# Tuning a minibinder against a Paenibacillaceae regulator

The target is a regulator protein from Paenibacillaceae: MARLLIVDDAAFTRRMLTDMLSGQHEICGEASNGLEAIEQYKRLKPDIVTMDITMPVMHGIEAMREILNYDEEAKVLILSAIGHRQKVLEAMQTGASDFVIKPFQKEQILDAVSRLV

The starting minibinder has 92 residues: NNKKERVRIKVLSLETKSGKTAFAIYMAYNGEEIDEKKPKAAFYDFREALDFALDLIEKNSGKIVEVEAEDVEVDEEDIDEILRLAAENARQ

This is the structural model for those sequences.
């Protein structure tokens, strides 16, 4: 069981991830943009962050970079849409722990999170 | 590229100032724009909306599928209209 921070700008997506993950993990917080994600990380100190790298206010990669600057051992699971290969590569080079391509089913996201515990 | 069908699935989370919520699900094909007058389905219940969206993804698994979600503030009348339109479209 891990403590998860879910970061996505859409409420439906955050609720979907909560529904998929809360049976096996604790959702300790949510964030709707990169600035909030950084603030919530520092406050909650989650085990894993799921991060949408294409959020419009602050890109997920920028938020992840700031989180990793704060805590170099942060575990960030990147969520990306199809067609964002270059952003996924950049995120992995910046220090993301893994990634999942949308759309995904419960099993895919659970497996990815479990591999990081 | 040109051989595979492309599908966009868009989920709108609709919320009024009073806190009433609903979910509208739209589809578009092959680069076409989402038609706001033709929701594929709409629900008050989150679980029903999620199950419908996941079923759409599964039914289109052989295609290039893109899923988007967006929060939209609306009036209660907008929710009623969207649900009505979805019900009309469901009579296929």

The site combines a helical stretch of the target (A11, F12, T13, R15, M16, D19 and M20) with strand residue K102 and loop residues D9, A10, I82, P103, F104 and Q105. The binder faces it with helix 1 and strands 1, 2 and 4. All structures and binding effects here are computed, not measured. Each step mutates the incumbent, meaning the best design so far, and is judged against it.

## 1. S13T

Binder S13, on strand 1, only grazes target F12. Comparing S13T with the incumbent, the predicted advantage goes to the variant by a wide margin, so T13 is carried forward.

Threonine also just grazes F12, so the contacts don't explain the gain. Its β-branched side chain suits strands and may steady the binder's sheet.

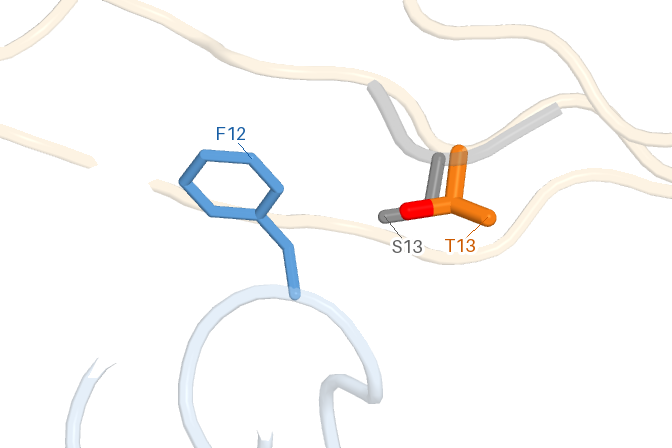
S13T beside target F12, with the old side chain gray, the new one orange and the target residue blue. These views use one predicted model apiece and draw its polar contacts as dashes; the text counts only contacts that most of the models share.

## 2. F46E, V65M and D71W

Binder F46, on helix 1, rests against target F12 and R15. On strand 4, V65 contacts target P103, and D71 hydrogen-bonds to the backbone of target A11. These mutations make for a far worse predicted binder, and the incumbent stays.

The variant has no reliably modelled binding position. Losing an aromatic contact and a backbone hydrogen bond could both hurt, but their effects can't be separated.

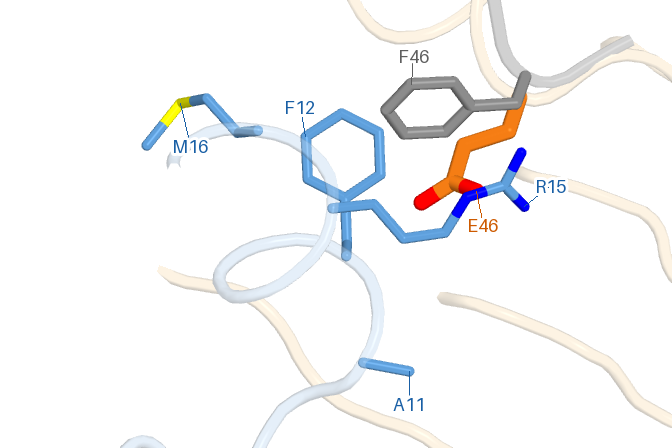
F46E overlaid on the earlier design's pose, with target A11, F12, R15 and M16.

## 3. L50K

Binder L50, on helix 1, lies against target F12, M16 and D19. The computed change in binding is about nil, so leucine stays.

Lysine keeps the M16 contact, gives up F12 and forms a salt bridge with D19, while binder F46 picks up M16. The new interactions plausibly offset the lost packing.

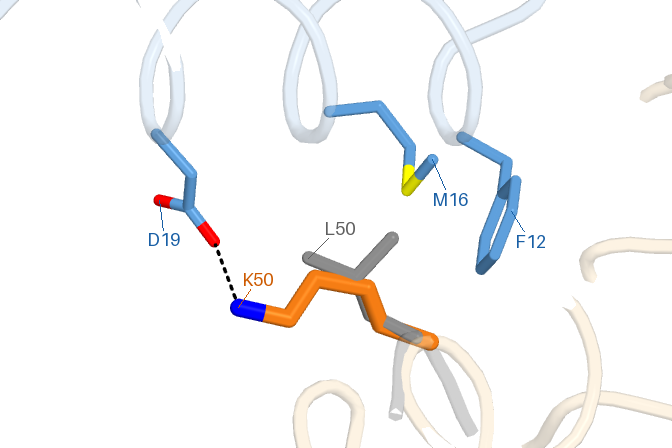
L50K with target F12, M16 and D19.

## 4. L50Y, V67Q and E68L

Binder L50 touches target F12, M16 and D19. On strand 4, V67 sits against target P103, while E68 has no consistent partner. Applied together, the mutations are expected to yield a looser binder, and none is kept.

Y50 reaches target F12, M16 and M20, Q67 only skims M16, K102 and P103, and L68 stays out of contact. Weaker packing on the proline is one possible cause, and tyrosine's bulk is another.

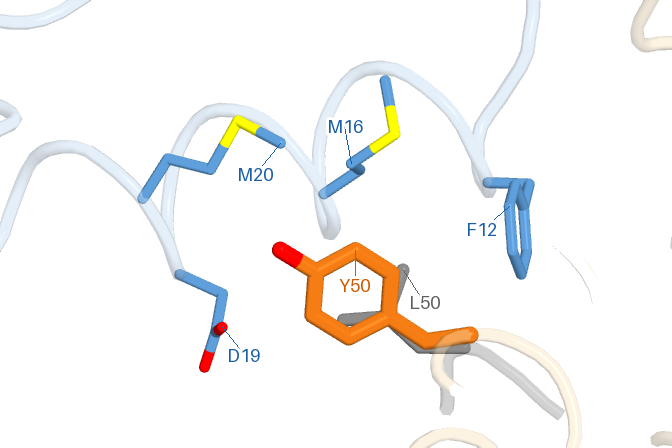
L50Y with target F12, M16, D19 and M20.

## 5. I64M

Binder I64, on strand 4, makes glancing contact with target I82. Predicted binding after I64M is reduced, so isoleucine remains.

Methionine touches I82 just as lightly, leaving no explanation in the contacts. Perhaps the strand does better with a stiffer, β-branched residue.

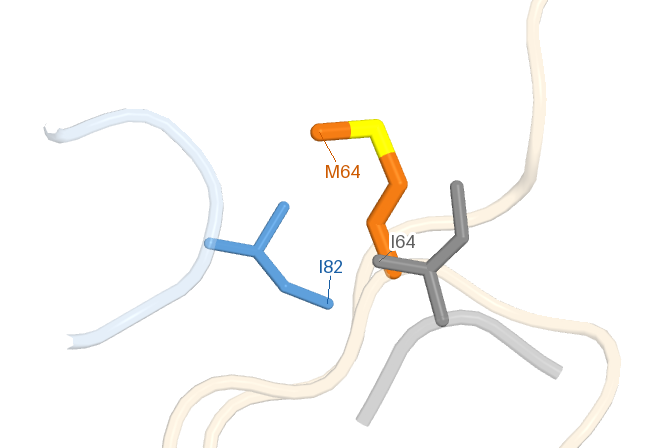
I64M beside target I82.

## 6. A53V, L54M and E58D

All three sit on binder helix 1. A53 has no steady target contact, L54 brushes target M20, and E58 brushes target Q105. My read of the prediction is a gain in affinity, and this variant becomes the incumbent.

V53 now presses against target F12, and M54 against M20 and Q105, while D58 remains at the fringe of Q105. Fuller packing along the helix is the likely reason, though no single mutation can take the credit.

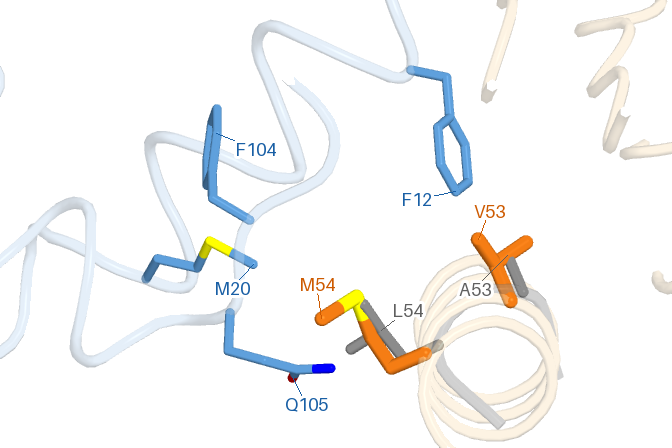
L54M and A53V with target F12, M20, F104 and Q105.

## 7. F23D

Binder F23, on strand 2, sets its ring against target F12. Between F23D and the incumbent, the modelled advantage lies heavily with the incumbent, which stays.

Aspartate still contacts F12, but proximity is not the same as compatibility. A carboxylate beside that ring probably pays to shed water while giving up aromatic packing.

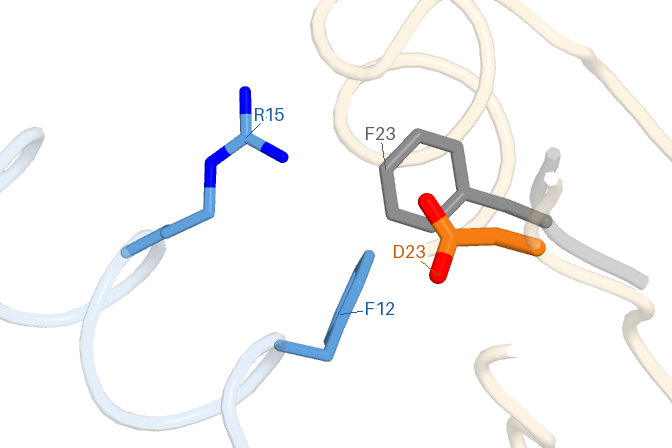
F23D with target F12 and R15.

## 8. V11R, I57L and V65R

Binder V11, on strand 1, contacts target F12, while I57 on helix 1 and V65 on strand 4 both meet target P103. The combination makes for a much worse binder in the prediction and is dropped.

No dependable arrangement of the complex emerges. I suspect the long, charged arginines fit poorly at these nonpolar contacts, and the effect of I57L alone is unknown.

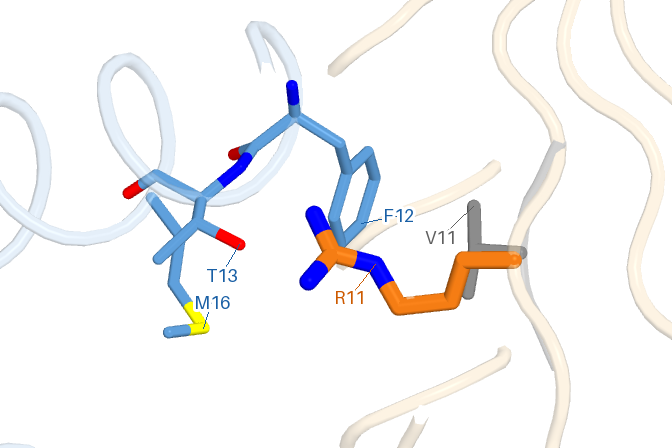
V11R overlaid on the earlier design's pose, with target F12, T13 and M16.

## 9. V11T, T21E and D78E

Binder V11 leans on target F12. Neither T21 on strand 2 nor D78 on helix 2 has a lasting target contact. Computed binding increases, and all three mutations join the incumbent.

T11, similar in shape to valine, keeps the F12 contact. E21 forms a salt bridge with target R15, and E78 still has no partner. The new charge pair is the most visible explanation, but it isn't tested alone.

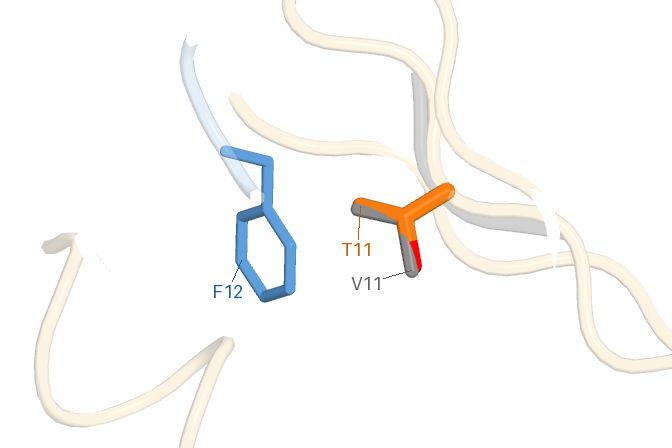
V11T beside target F12.

## 10. F46Y, V65L and E70W

Binder F46 contacts target F12 and R15, V65 meets target P103, and E70 on strand 4 grazes target A10. This set is predicted to yield a far looser binder, so the incumbent holds.

Y46 keeps the old contacts, adds target D19, and hydrogen-bonds to D19 and the backbones of R15 and M16. L65 and W70 touch what their predecessors did, while binder M54 loses its packing against target Q105. The hydrogen bonds may not repay the cost of burying a hydroxyl, though either of the other mutations could be responsible.

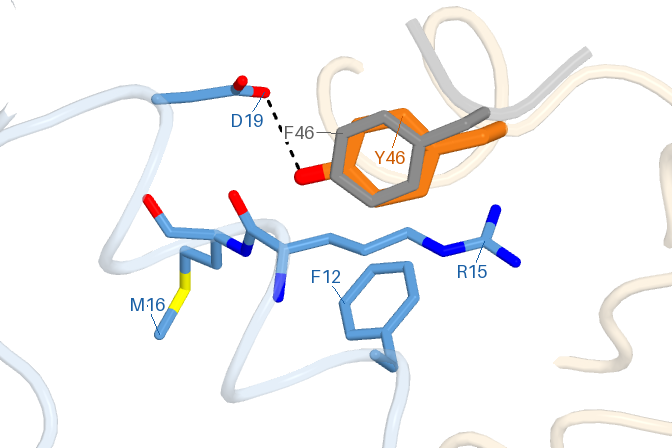
F46Y with target F12, R15, M16 and D19.

## 11. L50V, A69D and D71K

Binder L50 covers target F12, M16 and D19, and A69 on strand 4 lightly touches target A10, F12 and T13. Binder D71 nestles against target A10 and A11, hydrogen-bonding to the latter's backbone. Modelled binding afterward is sharply reduced, and nothing carries forward.

The binder can't be placed with confidence. Possible causes include shorter reach at 50, a charge in close quarters at 69, and lysine's inability to accept a hydrogen bond at 71.

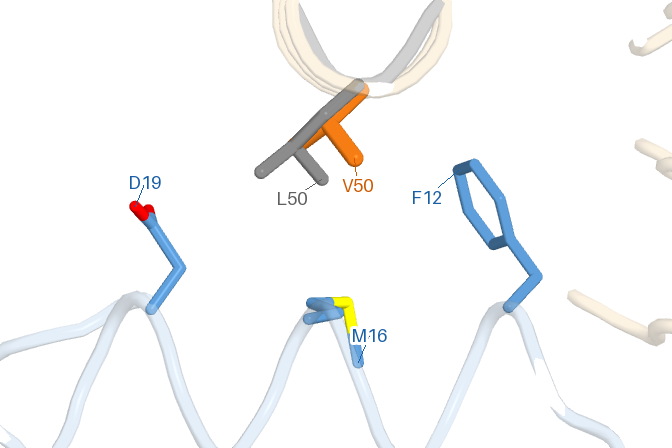
L50V overlaid on the earlier design's pose, with target F12, M16 and D19.

## 12. V53I

Binder V53 sits against target F12, and isoleucine adds one carbon. I read the prediction as a loss in affinity, so valine stays.

I53 still meets F12, but binder L50 no longer packs against target D19. The extra bulk may nudge the helix out of its best fit.

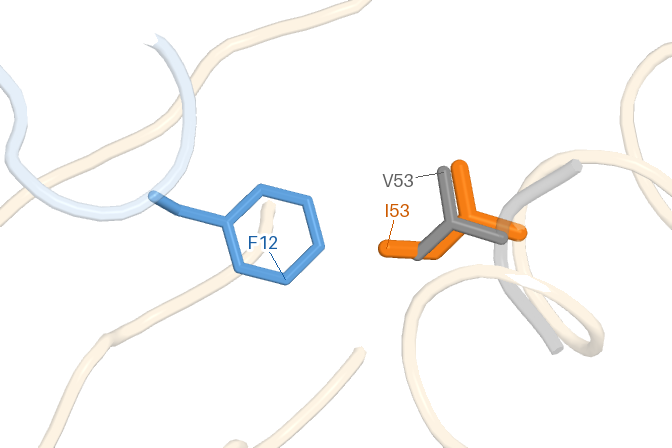
V53I beside target F12.

## 13. K3E

Binder K3 lies in a loop near the N-terminus, without steady target contact. K3E versus the incumbent is a predicted tie, and lysine is retained.

Glutamate finds no partner either, so the charge reversal is probably too remote to matter.

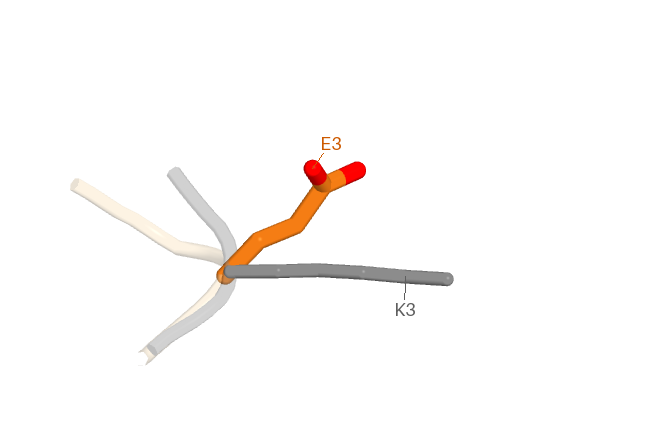
K3E, with no target residue near enough to draw.

## 14. V65I

Binder V65 rests on target P103. V65I makes for an essentially unchanged binder in the prediction, and the incumbent keeps valine.

Isoleucine holds the same contact, suggesting room for a slightly larger β-branched side chain but no reward for it.

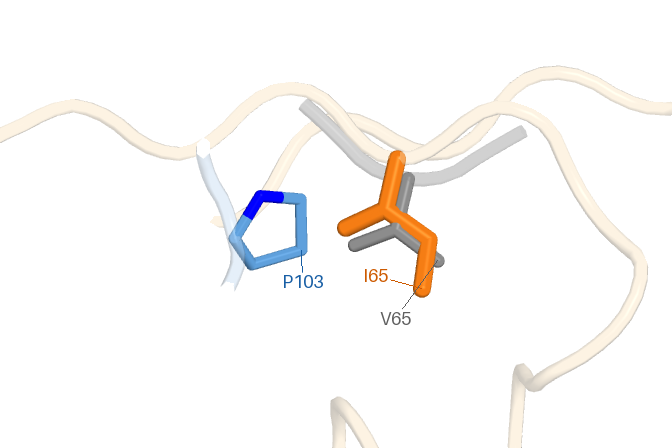
V65I beside target P103.

## 15. E15K, A69E and E88K

Binder A69 skims target A10, F12 and T13. E15 on strand 1 and E88 on helix 2 make no regular target contact. The computed change is a large decrease in binding, and the set is discarded.

The modelled placement is too uncertain to assign contacts. A69E is my main suspect, since it puts a larger, charged group at the interface, but the two charge reversals could contribute.

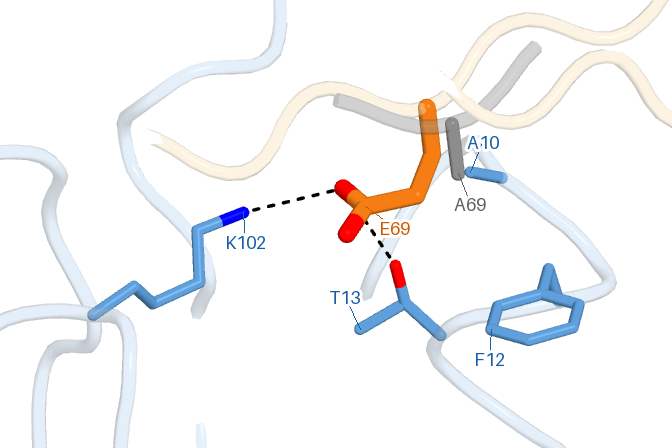
A69E with target A10, F12, T13 and K102.

## 16. L50D

Binder L50 spans target F12, M16 and D19. Putting aspartate here is expected to yield a looser binder, so L50 remains.

D50 loses the packing and brings a negative charge close to target D19. Since lysine ties in step 3, the likely problem is repulsion plus a short side chain, rather than charge as such.

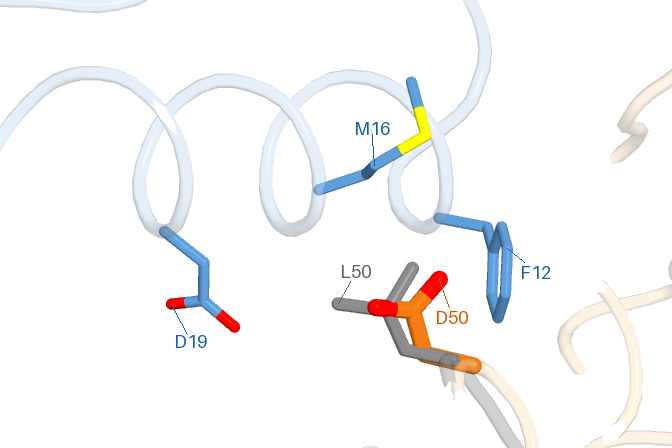
L50D with target F12, M16 and D19.

## 17. V67L, A69L and D71R

Along binder strand 4, V67 contacts target K102 and P103, and A69 grazes target A10, F12 and T13. D71 lies against target A10 and A11 and makes its backbone hydrogen bond. Predicted binding after these mutations is greatly reduced, leaving the incumbent in place.

No trustworthy binding position results. All three side chains grow, which may crowd the strand away from the target, and arginine can't replace aspartate as a hydrogen-bond acceptor.

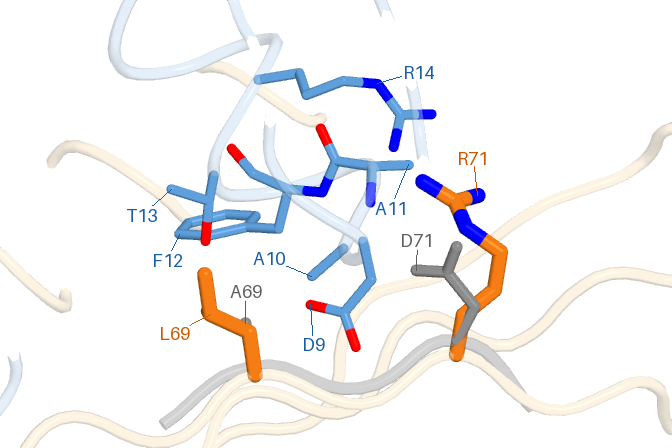
D71R and A69L overlaid on the earlier design's pose, with target D9, A10, A11, F12, T13 and R14.

## 18. F46W

Binder F46 lies against target F12 and R15. My read on F46W is a loss in predicted affinity, so phenylalanine is kept.

Tryptophan adds target M16 and D19 to those contacts, but binder L50 loses D19, V53 loses F12 and M54 loses Q105. The larger ring seems to gain its contacts at the expense of the rest of helix 1.

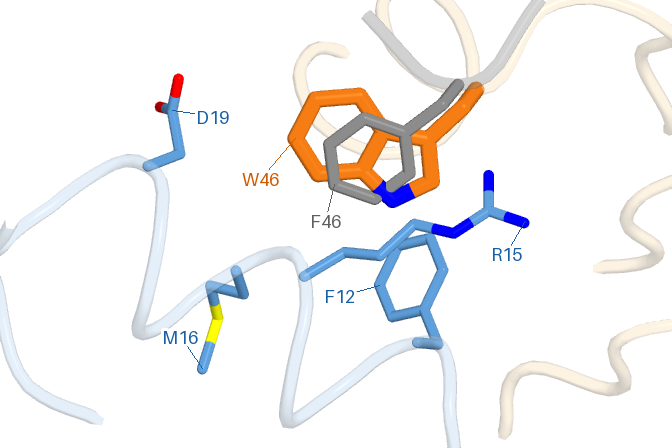
F46W with target F12, R15, M16 and D19.

## What this target wants from a binder

The best design overall is the variant from step 9: NNKKERVRIKTLTLETKSGKEAFAIYMAYNGEEIDEKKPKAAFYDFREALDFVMDLIDKNSGKIVEVEAEDVEVDEEEIDEILRLAAENARQ

It carries V11T, S13T, T21E, A53V, L54M, E58D and D78E. Its interface is confidently modelled, and it is predicted to bind far better than the start.

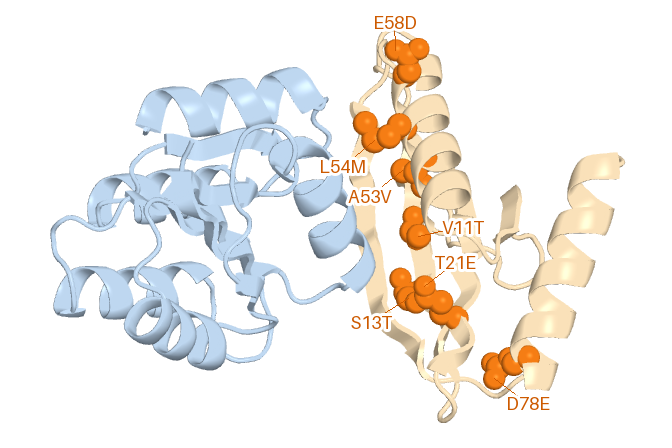
The whole final complex, with the target pale blue, the binder pale orange and side chains that differ from the start as orange spheres.

The predictions favor a snug, mostly nonpolar pocket around target F12, built from binder T11, F23, F46, L50 and V53, with threonine at nearby position 13. Size matters here, since both W46 and I53 lower predicted binding. A second patch sets binder I57, V65 and V67 against target P103, with isoleucine tolerated at 65, while M54 reaches target M20 and Q105.

Around that packing, the favored design pairs binder E21 with target R15, binder R47 with target D19, and binder D71 with the backbone of target A11. The predictions argue against aspartate at binder positions 23 and 50. They also favor keeping the small A69 and the acidic D71: every variant that changes either fares far worse, although each carries other mutations too.